The target is the chi subunit of DNA polymerase III from Inhella.

Target sequence: MPAVRFYTGLADRPGFAARLLRKAARQDLKVWVVGDEAELRVLSQRLWSLPGFAAHAGVQASPALRRRSPLRFSKGFAADADCTALLNLTADVPPELARWQFVFELVGREPEDVQQGRRQFKAYRAQGLTPEHFESETA

Starting minibinder: MKEKLFELFRQYDPDLTDEYLDQVYRNFSVNYPRAAAADAGDPEALAILERFVDENVDQVLRHR

All the structures and binding effects described here are predicted by computation, and none has been measured.

## Trial 1: V24P

What does V24P do to the starting design, our first incumbent, where Val24 in helix 2 rests against the target's Phe53?

Predicted affinity is about the same, and the incumbent stays. Pro24 still touches Phe53, while a few other contacts shift, including the loss of binder Tyr20's contact with that ring. Proline often strains a helix, but here its small nonpolar ring seems an adequate stand-in for valine.

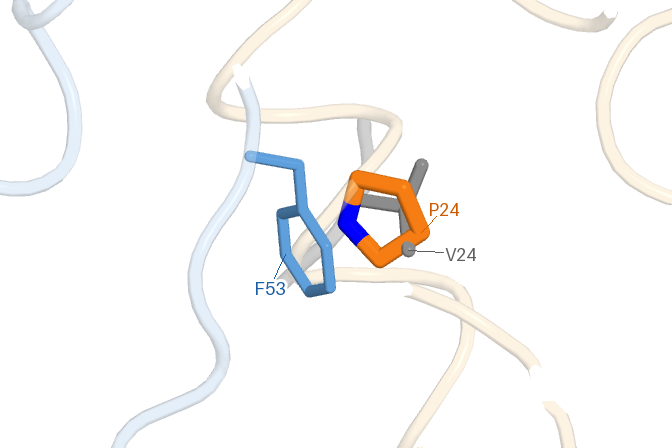
V24P beside the target's Phe53, with the old side chain in gray, the new one in orange and the target in blue. These views use one predicted model apiece and draw its polar contacts as dashes; only those that persist from model to model count as bonds in the text.

## Trial 2: N27Y

The binder's Asn27, also in helix 2, touches the target's Phe53 and hydrogen-bonds to the backbone of Trp48 and Leu50. How does N27Y fare?

Predicted affinity is lower, and the variant has no reliable placement on the target. A compact amide suits bonding to a loop's backbone, and a long, rigid tyrosine probably cannot do so in the same space.

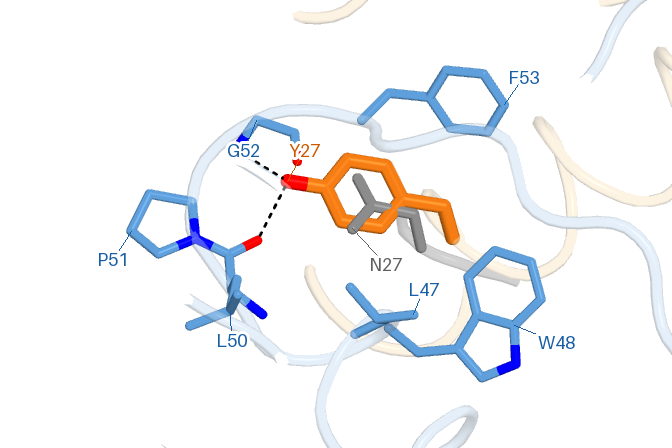
N27Y among the target's Trp48, Leu50, Gly52 and Phe53.

## Trial 3: Y20W

What follows from Y20W, which enlarges a helix 2 ring lying against the target's Phe53, Leu65 and Arg68?

The result is lower predicted affinity, with the binding geometry left uncertain. Tryptophan is still aromatic, but its broader ring may fit poorly among those three side chains.

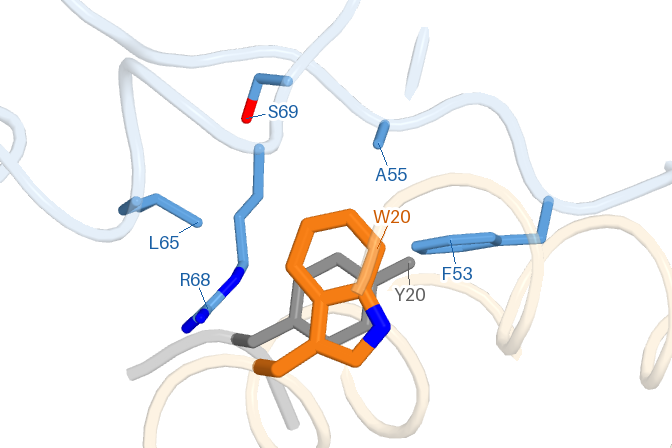
Y20W with the target's Phe53, Leu65 and Arg68.

## Trial 4: N31L+R62L

In the binder, Asn31 of helix 2 hydrogen-bonds to the backbone of the target's Trp48 and Leu50, and Arg62 of helix 4 forms a salt bridge with the target's Asp28. What happens with N31L+R62L?

Predicted affinity is much lower, and no dependable complex emerges. Leucine's side chain offers neither hydrogen bonds nor charge, so either substitution could be costly, and this trial cannot separate them.

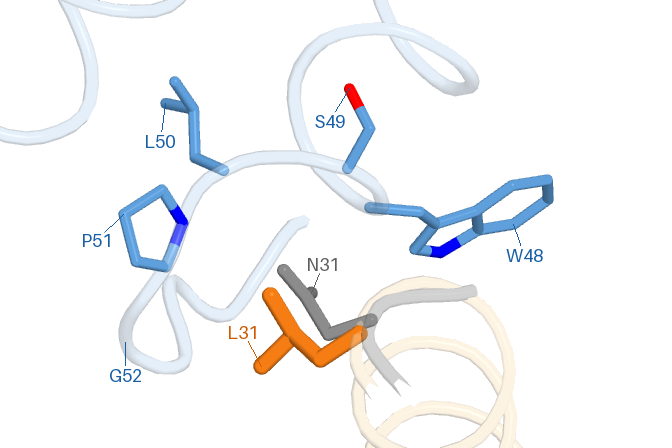
N31L near the target's Trp48 and Leu50, with the variant overlaid on the earlier design's pose.

## Trial 5: H63D

Near the end of helix 4, the binder's His63 sits against the target's Ala55 and Pro70. What is the effect of H63D?

It leaves predicted affinity far lower and the binder's position unresolved. Alanine and proline offer a nonpolar surface, which probably suits a ring better than a short, charged carboxylate that prefers water.

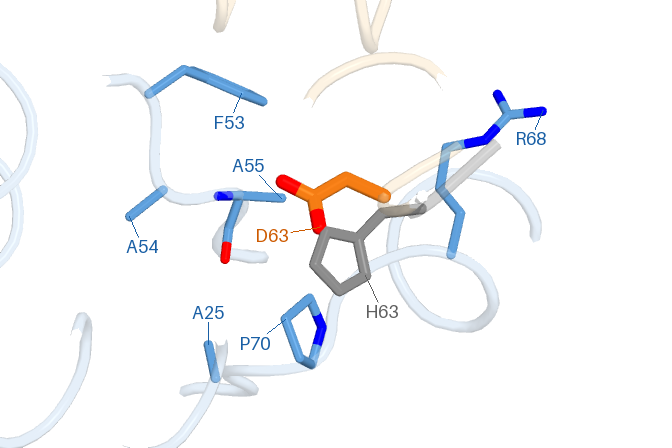
H63D near the target's Ala55 and Pro70, superimposed on the earlier design's pose.

## Trial 6: N31S

How does N31S affect the binder, putting a hydroxyl where Asn31's amide bonds to the target backbone at Trp48 and Leu50?

Predicted affinity comes out lower, without a trustworthy docked structure. Serine can hydrogen-bond, but it may be too short to reach the same backbone atoms.

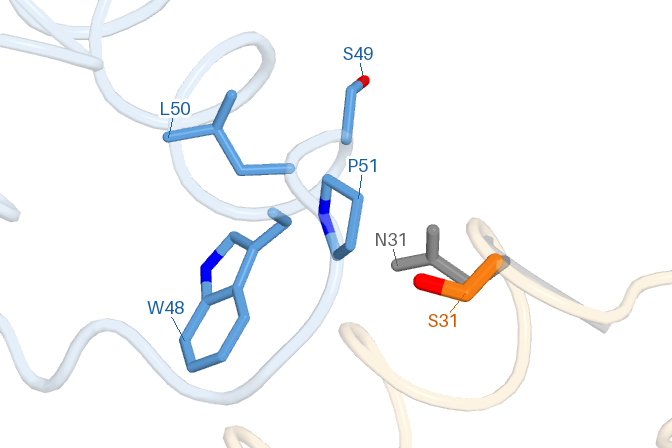
N31S beside the target's Trp48, Ser49 and Leu50.

## Trial 7: E19F

Glu19, in the binder's helix 2, hydrogen-bonds to both the side chain and backbone of the target's Ser62 and touches Leu65. Where does E19F lead?

It leads to much lower predicted affinity and no settled binding arrangement. Phenylalanine might suit Leu65, but it cannot replace the bonds to Ser62, which likely anchor this edge of the interface.

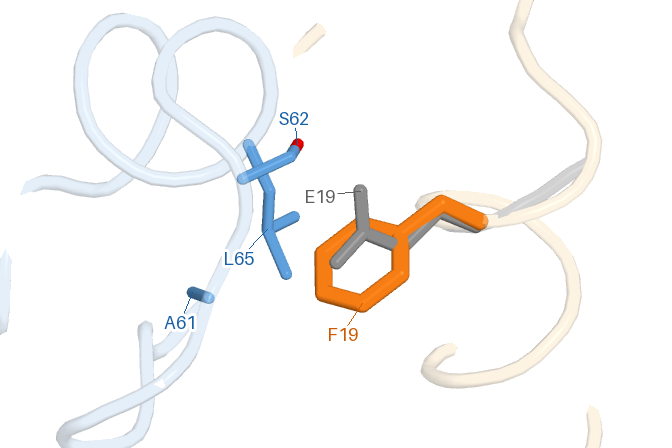
E19F by the target's Ala61, Ser62 and Leu65, shown on the earlier design's pose.

## Trial 8: N31Q

And N31Q, which adds one carbon to the amide side chain that bonds to the target backbone at Trp48 and Leu50?

Predicted affinity is lower, and the model cannot place the variant with confidence. Since both the shorter serine and the longer glutamine fall behind, the position seems to need asparagine's particular reach.

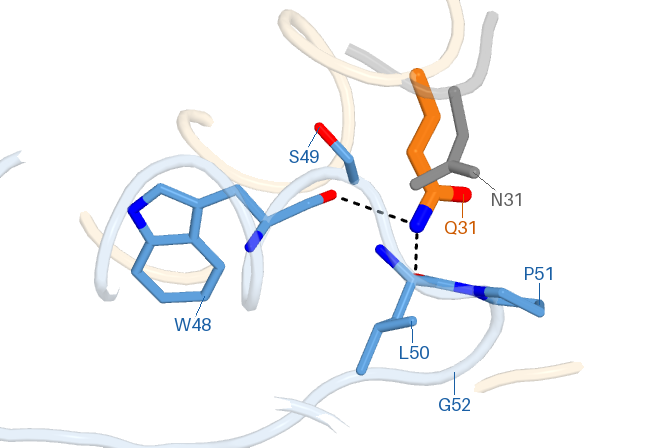
N31Q next to the target's Trp48, Leu50 and Pro51.

## Trial 9: Q59E

The binder's Gln59 leans on the target's Phe53 from helix 4. What comes of Q59E, which keeps roughly the shape and adds a negative charge?

Predicted affinity is much higher, and this variant becomes the incumbent. Glu59 still leans on Phe53. Elsewhere, the target's Arg68 gains a salt bridge with binder Asp13 and a contact with His63, while binder Asn31 loses its bond to Trp48 and His63 leaves Ala55.

Glu59 makes no salt bridge itself, so its contacts do not explain the gain. One possibility is a longer-range attraction to target arginines such as the nearby Arg26.

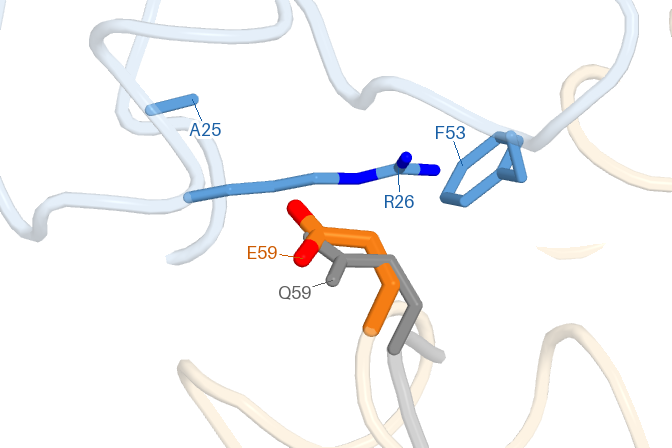
Q59E with the target's Ala25, Arg26 and Phe53.

## Trial 10: T17D+R26Q

The binder's Thr17 lies in a loop with no steady target contact, and its Arg26 lies along the target's Trp48 from helix 2. What does T17D+R26Q bring?

Far lower predicted affinity follows, so the incumbent stands. Asp17 forms a salt bridge with the target's Arg68, but binder Asp13 loses its own. Gln26 still touches Trp48, and binder Asn31 trades its backbone bond to Leu50 for one to Trp48.

The new salt bridge may merely replace the old, while glutamine may cover an aromatic ring less well than arginine's flat, charged tip. Neither substitution can be singled out.

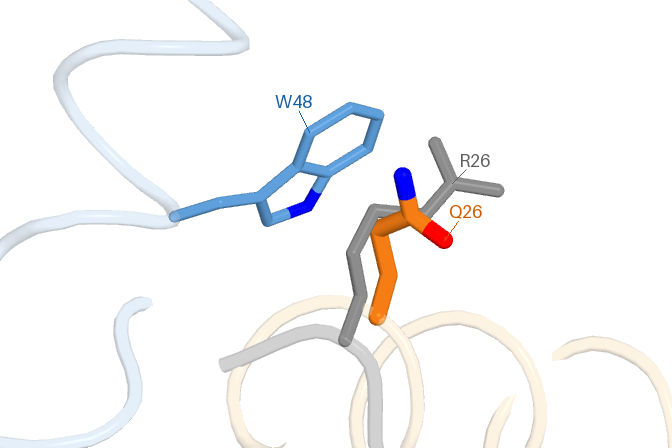
R26Q against the target's Trp48.

## Trial 11: Q23N+N56L

Two binder amides flank the target's Phe53. Gln23 in helix 2 also touches His56 and bonds to its backbone, and Asn56 in helix 4 bonds to the backbone of Phe53 itself. How does Q23N+N56L compare with the incumbent?

Its predicted affinity is much lower, and its placement is unreliable. Asn23 may fall short of the target backbone, and the Leu56 side chain cannot bond to it, though their separate costs are unknown.

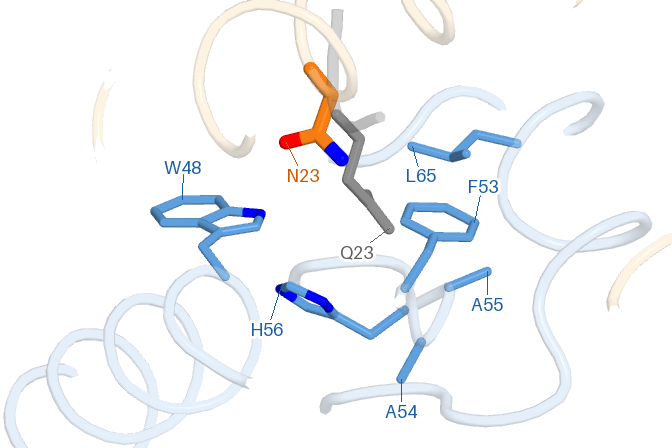
Q23N near the target's Phe53 and His56, overlaid on the earlier design's pose.

## Trial 12: V30T+H63W

Binder Val30 in helix 2 touches the target's Ser49, while binder His63 now touches Arg68 and Pro70. What happens under V30T+H63W?

Predicted affinity is higher, and both substitutions enter the incumbent. Thr30 meets Trp48 as well as Ser49, and Trp63 lies against Ala55 and Pro70. The binder adds hydrogen bonds from Gln23 to the target's His56, from Asn31 to the Trp48 backbone, and from Arg62 to the backbone of the target's Arg26. The target's Arg68 loses its contacts with binder Asp13 and Tyr20.

Threonine keeps valine's branched shape with a polarity that may suit Ser49, and tryptophan offers more nonpolar surface. This trial alone cannot say which matters.

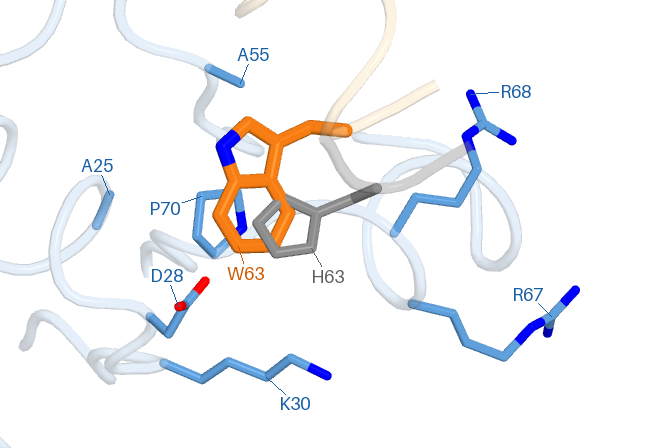
H63W among the target's Ala55, Arg68 and Pro70.

## Trial 13: V60G

What if V60G removes the helix 4 side chain of Val60, which presses against the target's Phe53?

Predicted affinity ends up far lower, with no convincing bound structure. Glycine probably leaves a gap beside Phe53, and its flexibility may also loosen the helix.

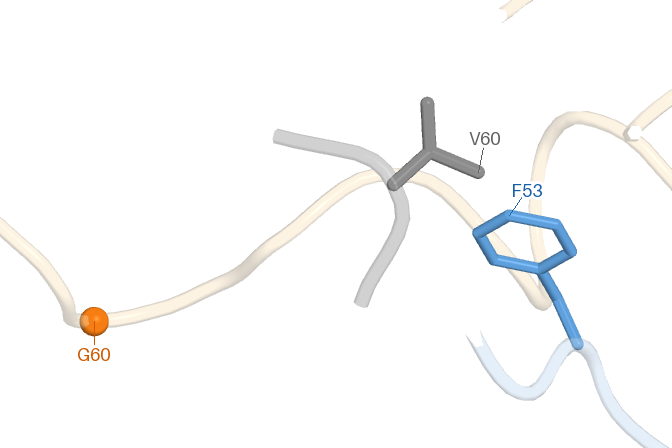
V60G by the target's Phe53, superimposed on the earlier design's pose.

## Trial 14: R26V+R62Y

The binder's Arg26 lies along the target's Trp48. Its Arg62 pairs with the target's Asp28, and also touches the target's Arg26 and bonds to that residue's backbone. How does R26V+R62Y do?

Predicted affinity is much lower, and the binding mode becomes uncertain. Valine has little reach across Trp48, and tyrosine cannot form the salt bridge. Either or both could be responsible.

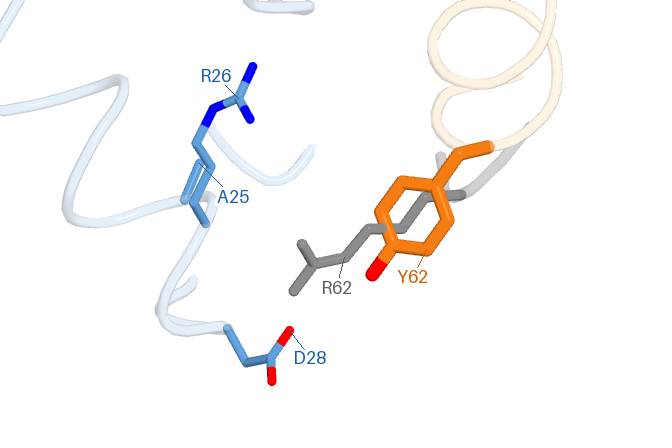
R62Y near the target's Ala25, Arg26 and Asp28.

## Trial 15: W63H

What does W63H show, restoring histidine where binder Trp63 touches the target's Ala55 and Pro70, while Thr30 stays?

Predicted affinity is essentially unchanged, so the incumbent keeps Trp63. His63 touches Arg68 and Pro70, and binder Tyr20 picks up Ala55 and Arg68. Hydrogen bonds from binder Arg62 and Arg64 to the target's Arg26 and Arg68, respectively, are lost.

Either ring seems to serve here, which suggests that V30T supplies most of the gain in trial 12.

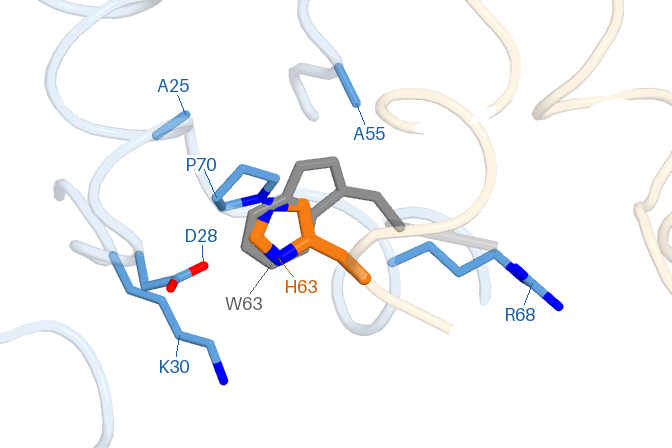
W63H with the target's Ala55, Arg68 and Pro70.

## Trial 16: E59M

Binder Glu59 rests on the target's Phe53. What results from E59M, which puts a nonpolar side chain beside that ring?

Predicted affinity is lower, and Glu59 is retained. Met59 keeps the Phe53 contact, and binder Trp63 adds the target's Ala25, Phe53 and Ala54, although Tyr20 loses Leu65. Glutamate now outperforms both glutamine and methionine, so its charge is the likely advantage, even beside an aromatic ring.

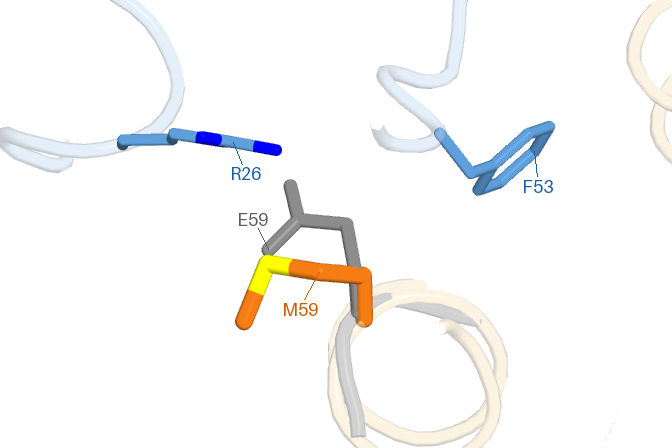
E59M between the target's Arg26 and Phe53.

## Trial 17: R62W

What about R62W, replacing only the binder arginine that forms a salt bridge with the target's Asp28 and contacts the target's Arg26?

The variant has far lower predicted affinity and no well-defined position on the target. With a single substitution, the loss can be traced to position 62. A missing positive charge opposite Asp28 is the likely cause, and it fits the leucine and tyrosine variants too.

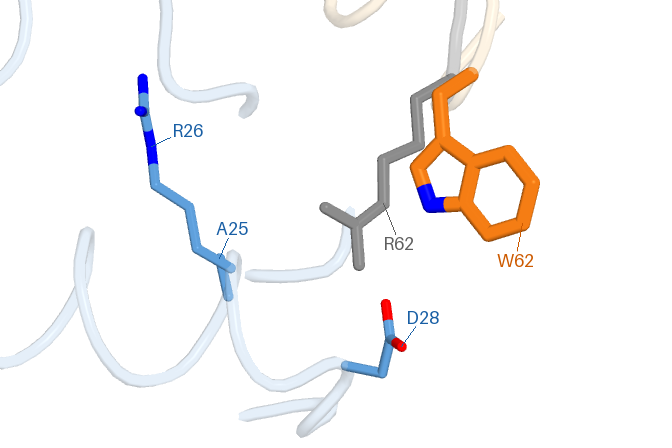
R62W near the target's Ala25, Arg26 and Asp28.

## Trial 18: F52Y

Phe52, in the binder's helix 4, has no steady contact with the target. What does F52Y do by adding a hydroxyl?

Predicted affinity is higher, making this the incumbent. Tyr52 only grazes the target's Phe53. Binder Asn27 gains hydrogen bonds to the backbone of Gly52 and Phe53, while Arg62 loses its bond to the backbone of the target's Arg26. Such a light touch hardly explains the gain, so the effect may be indirect, through a better seating of Asn27 against the target loop.

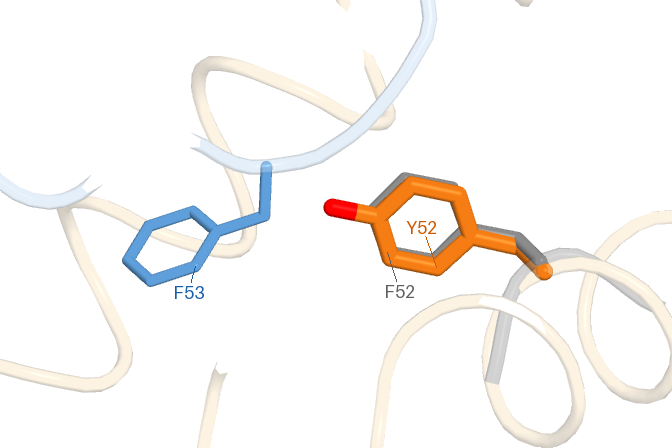
F52Y beside the target's Phe53.

## What does this target want?

The best design carries V30T+F52Y+Q59E+H63W. Its interface is confidently modelled, and its predicted affinity is much higher than that of the starting design.

Final sequence: MKEKLFELFRQYDPDLTDEYLDQVYRNFSTNYPRAAAADAGDPEALAILERYVDENVDEVLRWR

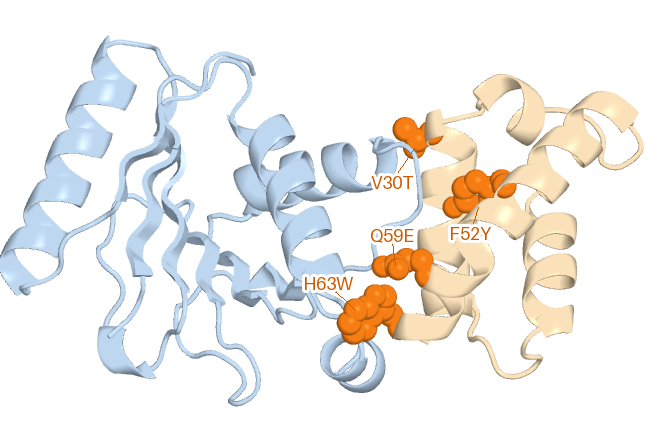
The final complex, with the target in pale blue, the binder in pale orange and the side chains that differ from the start as orange spheres.

The predictions favor a binder that surrounds the target's Phe53 from helices 2 and 4, with tyrosine at 20, a small nonpolar residue at 24 and valine at 60. They also favor amides that bond to the neighboring target backbone. Asn27 and Asn31 have the clearest support, while Gln23 and Asn56 are tested only together.

Around this center, the favored binder has Glu19 for the target's Ser62, Arg62 for Asp28, and a histidine or tryptophan ring at 63 for Pro70. The predicted gains point to glutamate at 59, tyrosine at 52 and probably threonine at 30. Binder Arg26 seems worth keeping against Trp48, though it is never changed alone.

The predictions argue against aromatic replacements at binder positions 19, 27 and 62, a larger ring at 20, a different reach at 31, a neutral side chain at 59, glycine at 60 and aspartate at 63.